Mutating a nanobody against the Holliday junction resolvase RusA

The target is RusA from Deinococcus: MLSLWIPGEALSLNNAYFNRRGGGRTLTPEGRAFKAHVKHLVLQERPALPARGRLALTLQFHGHWETKAGEPRRRDLSNAVKLLEDALFDALGMDDCRVRALSVTATQSDTPGMFVRLETI

The starting nanobody, numbered sequentially along the chain: QVQLQESGGGLVQAGGSLRLSCAASGSVISIAQVTWYRQAPGKQREWVATMYKSGNTFYASSVEGRFTLSRDNAKNTVYLQMNSLKPEDTAVYYCNLFLDPRQYWGQGTQVTVSS

In silico complex, binder last:
Amino acid sequence: MLSLWIPGEALSLNNAYFNRRGGGRTLTPEGRAFKAHVKHLVLQERPALPARGRLALTLQFHGHWETKAGEPRRRDLSNAVKLLEDALFDALGMDDCRVRALSVTATQSDTPGMFVRLETI
Amino acid sequence: QVQLQESGGGLVQAGGSLRLSCAASGSVISIAQVTWYRQAPGKQREWVATMYKSGNTFYASSVEGRFTLSRDNAKNTVYLQMNSLKPEDTAVYYCNLFLDPRQYWGQGTQVTVSS
């Protein structure tokens, strides 16, 4: 099982990628730095996960998801999920097709961070 | 329920050193992820350093090379050694303990660095 709290604000795809003419996406310097950080952390923590079978992935994004008035900020949760999931499975050297349960939440918090749990089903 | 108590804050001149302590009420430091945050007046709370349960440590770029995390499992305590302190390190320092799925917070300890 992998269970981590990763301090810091989630990076959106708007800040992580830019679109190329003719299709495709390219990582910004910020997106590359985020993926490198996640990879370094995952490799140092070295979770004991089986090479085969189904996985459950739990992601919680804590931070400034709401305005002071309590309205949703213009932050796309699915973009944050894609960036973090890509970074995580790239670091693990695993195929994300093994994920058969996915739980994602965004939580307003003065303490920015990302909770990541990856476990066998 | 886990209770955390920070200590070791105070007034120090720039270039000086302080050691902060975060003592937990249970034998949990060896199985928890421990994070220090700080908050200066009028600013958002910022990440300082994290020790994962493996013992691996990570630091914010603003403190790397100056601050060192350590733990004493027998005393159920995590330490933040702060060297080469700067006025911009002035803040209330909070200890956070993550035991999946819960987080626990101390009350904070004030660190003031004079020029």

All structures and effects on binding below are computed predictions, presumably reasonable but not measured.

Trial 1 is Y52R, in the binder's CDR2. One would expect this variant to bind far more weakly than the starting design, which is the first parent sequence. Y52 rests against target L4, L41 and E45 and hydrogen bonds to the backbone of target W5. With arginine there is no reliable docked structure, perhaps because a flexible, charged side chain suits the two leucines poorly.

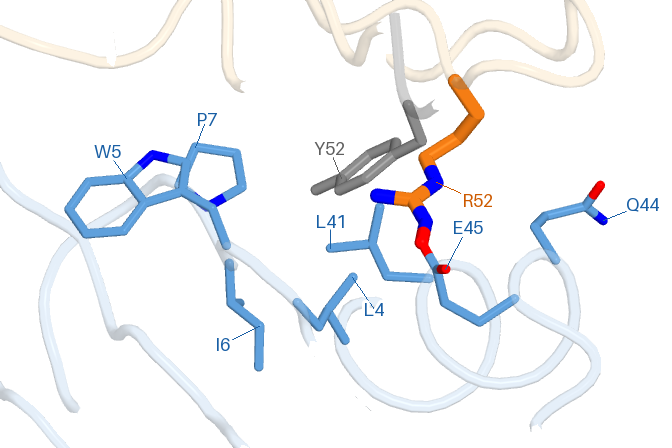
Y52R near target L4, W5, L41 and E45, with the old side chain gray, the new one orange and target residues blue. Only one of the repeated predictions is pictured each time, with dashes for its possible hydrogen bonds; only those that persist from model to model count as bonds in the text.

Trial 2 is F58L+D100L. Predicted affinity: badly compromised. In the parent sequence, binder F58 leans on target L41, while D100 in CDR3 hydrogen bonds to target S3, touches F115 and forms a salt bridge with R117. Leucine can make neither polar interaction, but the variant cannot be placed with confidence and either mutation could be responsible. Both are dropped.

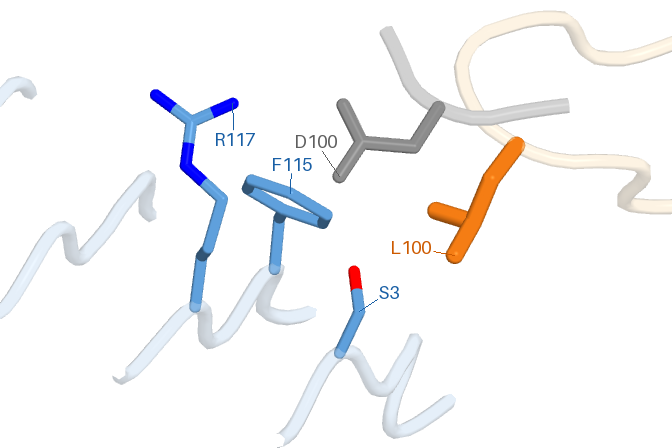
D100L beside target S3, F115 and R117.

Trial 3 is N56F, in CDR2. The complex is likely tighter than with the parent sequence. The asparagine's hydrogen bond to the backbone of target Q44 gives way to a phenyl ring lying against target H40, and covering that helix surface plausibly pays for the exchange. Elsewhere, binder T35 and Y37 pick up target P7 and P112, respectively, while F98 loses target F115 and D100 loses its salt bridge. N56F is carried forward.

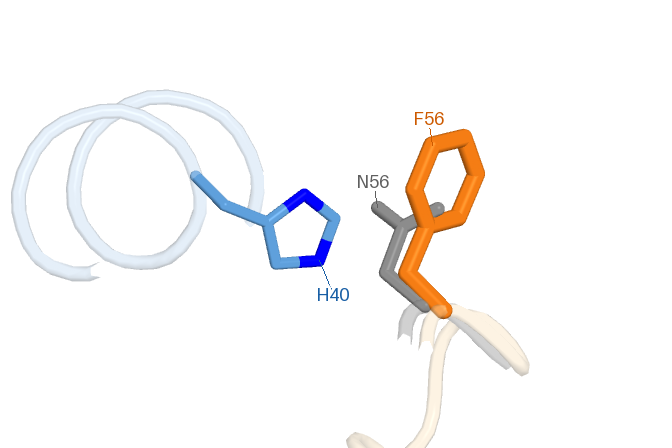
N56F beside target H40, with the old binder laid onto the new pose.

Trial 4 is F56R+F58K. Relative to the parent sequence, this is predicted to make a much poorer binder. Both phenylalanines sit on the target helix at this stage, F56 against H40 and F58 against H37 and H40. Replacing them with neighboring positive charges presumably removes useful ring packing, and no convincing complex emerges. The phenylalanines stay.

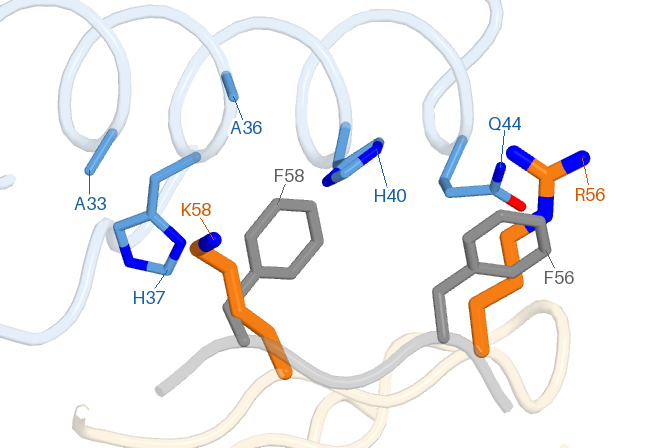
F56R+F58K facing target A36, H37, H40 and Q44.

Trial 5 is F98Y, in CDR3. One would expect this variant to bind more tightly than the parent sequence. Either ring lies against target W5, and no contacts appear or disappear elsewhere, so the contacts do not explain what the hydroxyl adds. Y98 joins F56 in the parent sequence.

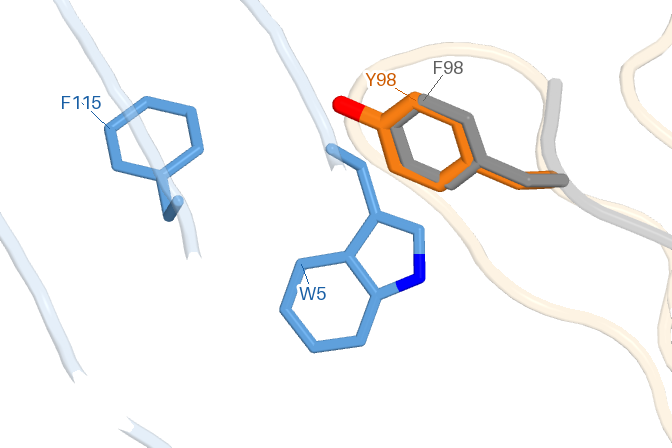
F98Y beside target W5 and F115.

Trial 6 is Y52W. Modelled affinity: severely compromised. In the current parent sequence, Y52 hydrogen bonds to target H37 and nestles against H37, H40 and L41. Tryptophan instead meets target L41, Q44 and E45, without that bond. Binder S54 also loses its hydrogen bond to target H40, and F58 leaves target A36, suggesting that the larger ring displaces CDR2 along the helix. The mutation is dropped.

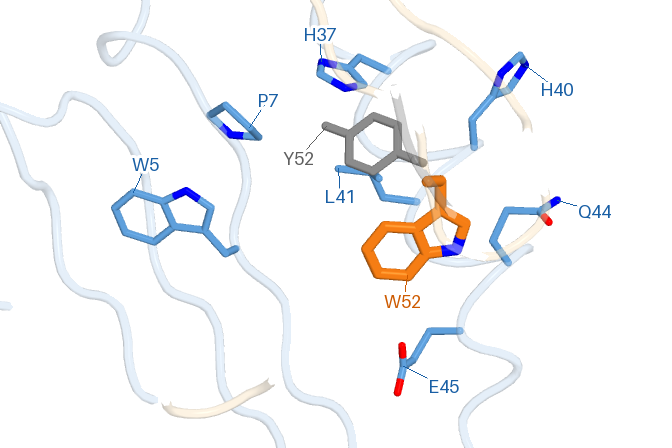
Y52W among target H37, H40, L41, Q44 and E45.

Trial 7 is T50N+Y52S+F58Y+Y98K. The complex is likely far looser than with the parent sequence. These mutations disturb several contacts at once: binder T50 on target P7, Y52 and F58 on the target helix around H37 and H40, and Y98 on target W5. Losing two aromatic rings is a plausible cost, but there is no dependable structure to check, and none of the four is kept.

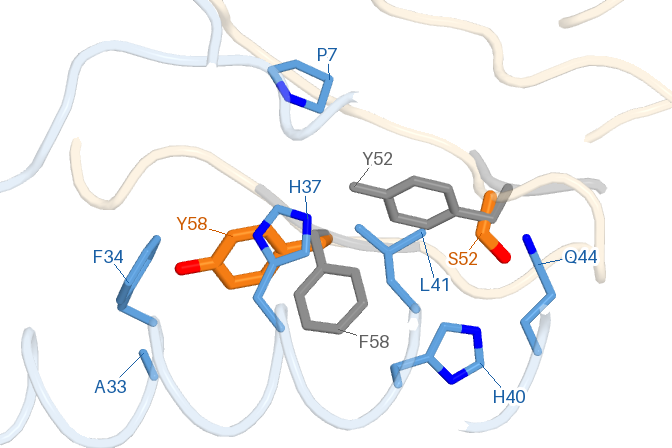
Y52S+F58Y near target H37, H40 and L41, with the variant laid onto the earlier design's pose.

Trial 8 is Y52G+Q103H. Relative to the parent sequence, the pair makes a better predicted binder. Glycine gives up the tyrosine's helix contacts and only grazes target Q44, while H103 lies against target W5 as the glutamine does. Binder Y37 gains a hydrogen bond to W5, and F58 gains target P7 and L41. In exchange, binder T35 leaves P7 and S54 loses its bonds to target H40 and Q44. Removing the ring may let CDR2 settle differently, though the histidine could equally be responsible. Both are carried forward.

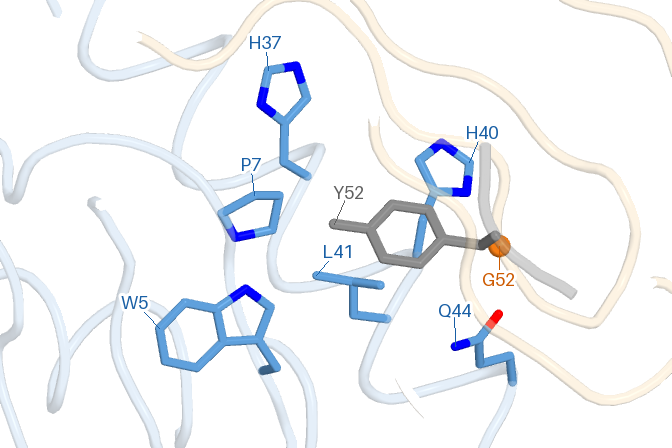
Y52G near target P7, H37, H40, L41 and Q44.

Trial 9 is Y98F+L99Y. Expected affinity: badly compromised. F98 keeps target W5 and adds L4 and F115, while position 99 makes no lasting contact as either residue. Despite some other gains, binder R45 and W47 lose target D110 and G8, and the K53 backbone loses its bond to target Q44. The result agrees with trial 5 in favoring tyrosine at 98, although L99Y may contribute. Neither is kept.

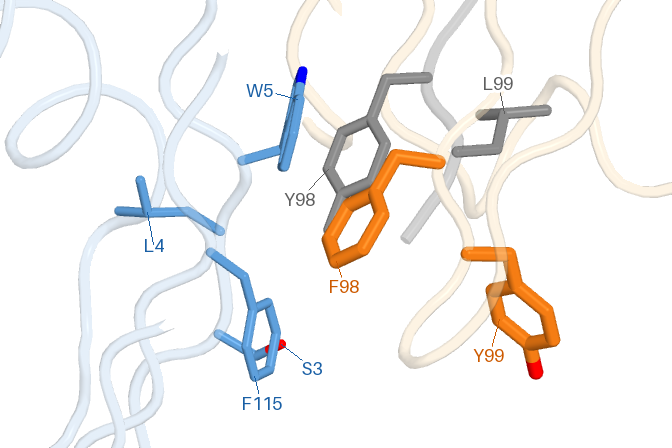
Y98F+L99Y near target S3, L4, W5 and F115.

Trial 10 is F56V. The complex is likely looser than with the parent sequence. F56 by now spans target H40, L41 and Q44, whereas valine reaches only H40. Binder F58 also moves off target P7 and L41 onto H40. Being hydrophobic is apparently not enough here without the ring's reach, so F56 stays.

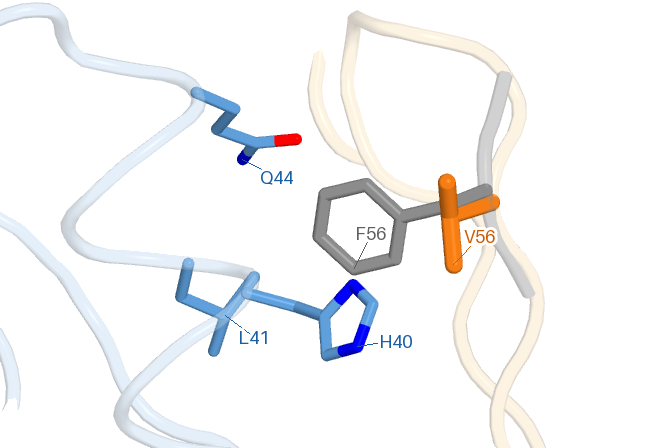
F56V beside target H40, L41 and Q44.

Trial 11 is Y98E+D100E. Relative to the parent sequence, this is predicted to make a poorer binder. E98 still touches target W5, and E100 brushes target S3 where the aspartate brushes both S3 and F115. Binder Q33 gains a hydrogen bond to target Q44, but a carboxylate is probably a worse partner for the W5 indole than an aromatic ring. The pair is dropped.

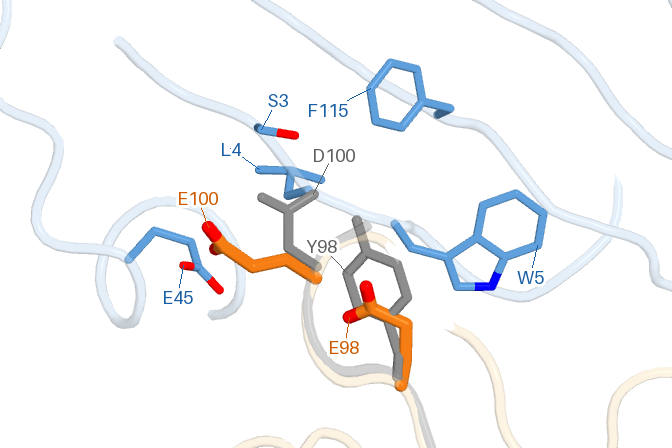
Y98E+D100E near target S3, W5 and F115.

Trial 12 is Q33W+T35I+Y98R+D100Y. One would expect far weaker binding than with the parent sequence. Binder Q33 hydrogen bonds to the backbone of target W5, Y98 rests on that same residue, and T35 and D100 make only glancing contacts. Larger side chains may crowd this region, but the variant has no trustworthy placement to confirm it. All four are discarded.

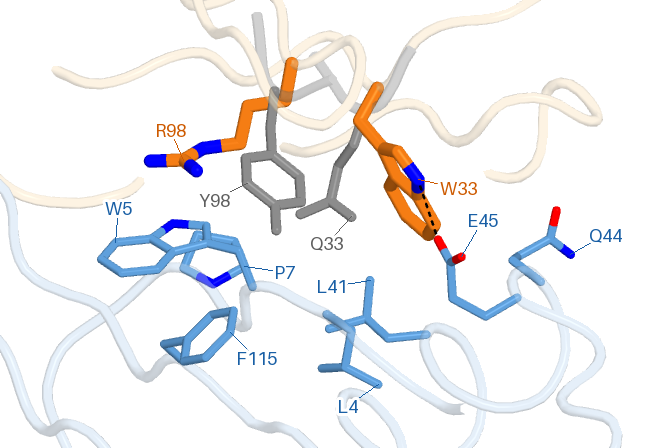
Q33W+Y98R near target L4, W5, P7 and F115.

Trial 13 is G52N+F56L+Y59I+Y98T. Predicted affinity: severely compromised. The set removes the binder rings covering target H40, L41 and Q44 (F56) and target W5 (Y98). It also changes G52 and Y59, which only skim the target helix. No clear binding mode remains. The rings at 56 and 98 are reasonable suspects, though neither is isolated, and the parent sequence stands.

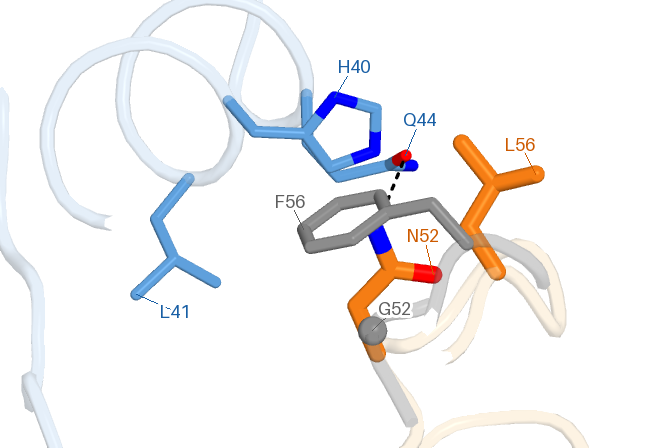
G52N+F56L beside target H40, L41 and Q44.

Trial 14 is Q33N+V34T+F58M+P101D. The complex is likely tighter than with the parent sequence. In CDR1, N33 hydrogen bonds to target Q44 instead of the W5 backbone, while position 34 still has no steady contact. M58 preserves the phenylalanine's packing against target P7, H37 and L41, and D101 bonds to target S3 where proline makes no lasting contact. Binder S54 also gains hydrogen bonds to target Q44, although Y37 loses its bond to the target P112 backbone and T50 eases off P7. The new polar contacts may explain the gain, and all four mutations are carried forward together.

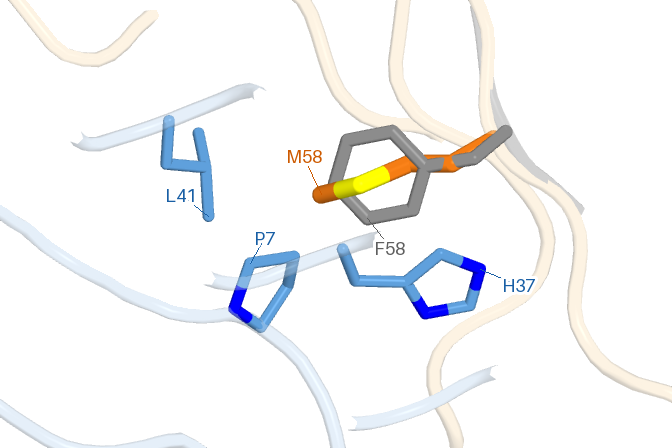
F58M beside target P7, H37 and L41.

Trial 15 is T50M+K53N. Relative to the parent sequence, the pair makes a poorer modelled binder. M50 fits against target P7 and L41, where threonine hardly reaches P7. N53 retains the lysine's contacts with target Q44 but loses the salt bridge to target E45, and binder R45 leaves target D110. The lost charge pair may outweigh the added packing. Neither mutation is kept.

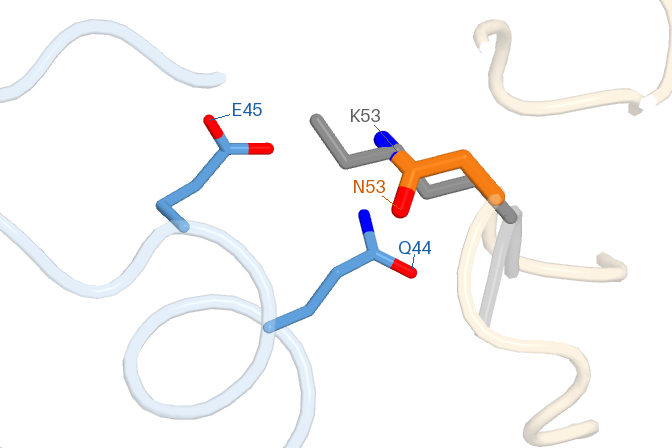
K53N beside target Q44 and E45.

Trial 16 is H103V. One would expect this variant to bind far more weakly than the parent sequence. Histidine lies against target W5, while valine holds no steady contact. Since glutamine also reaches W5, the short, branched valine probably lacks the length. Other contacts reshuffle, with binder T35 gaining target P7 and M58 losing it. H103 stays.

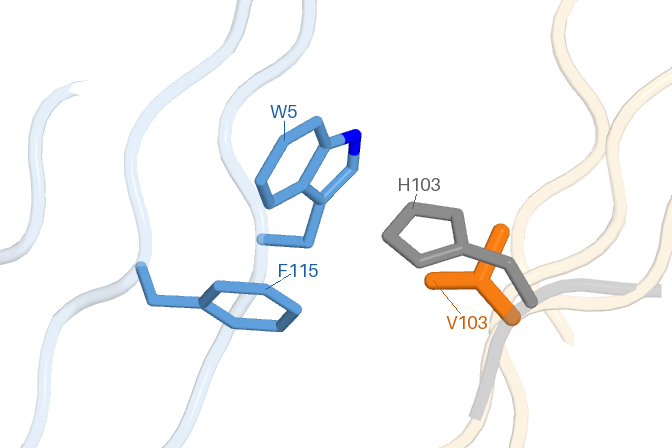
H103V near target W5 and F115.

Trial 17 is F56N+M58F+Y98F+D101P, which restores four starting residues. Expected affinity: badly compromised. N56 only grazes target H40, F58 touches target H37 and H40 but misses P7 and L41, and P101 lacks the bond to target S3. F98 stays on target W5. Trials 3 and 5 suggest that the reversions at 56 and 98 contribute, and the set is dropped.

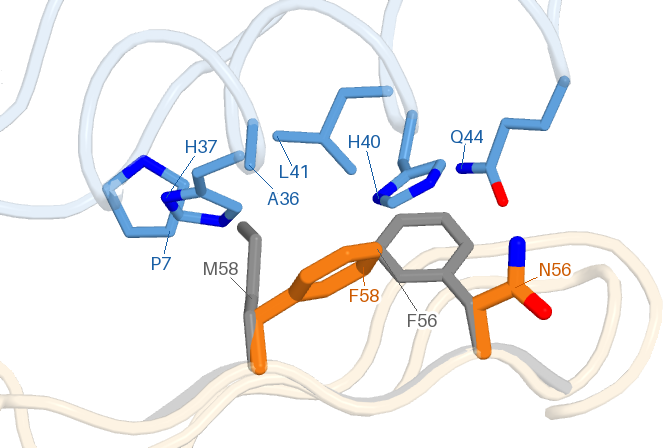
F56N+M58F near target P7, H37, H40, L41 and Q44.

The best design overall comes from trial 14. It carries Q33N+V34T+Y52G+N56F+F58M+F98Y+P101D+Q103H and is predicted to bind far better than the start, in a confidently modelled complex.

Its sequence is: QVQLQESGGGLVQAGGSLRLSCAASGSVISIANTTWYRQAPGKQREWVATMGKSGFTMYASSVEGRFTLSRDNAKNTVYLQMNSLKPEDTAVYYCNLYLDDRHYWGQGTQVTVSS

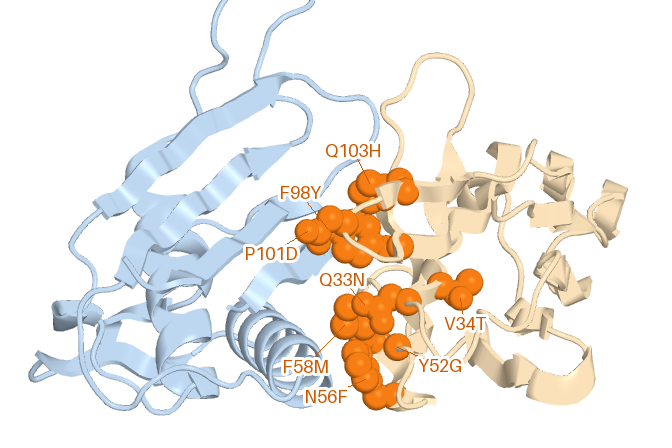
The whole final complex, with the target pale blue, the binder pale orange and side chains that differ from the start as orange spheres.

The predictions favor a binder that covers both the target strand around W5 and the helix from H37 to E45. At W5, they favor tyrosine at binder position 98 and a side chain with enough reach, such as histidine, at 103. On the helix, they favor phenylalanine at binder 56 and a hydrophobic methionine or phenylalanine at 58 that also reaches target P7. Glycine at 52 does well, though it is tested only alongside Q103H.

Around this packing, the favored design has polar partners: binder N33 and S54 for target Q44, K53 for target E45, and D101 for target S3. The unmutated framework contributes too, with Y37 bonding to target W5, W47 covering target P7, G8 and H37, and R45 and W105 meeting the target loop from D110 to P112.

The predictions argue against arginine or tryptophan in place of binder Y52, and against valine at 56 or 103. With less certainty, since these come from combined mutations, they also disfavor positive charges at 56 and 58, a nonaromatic residue at 98, and removing the charge at 53.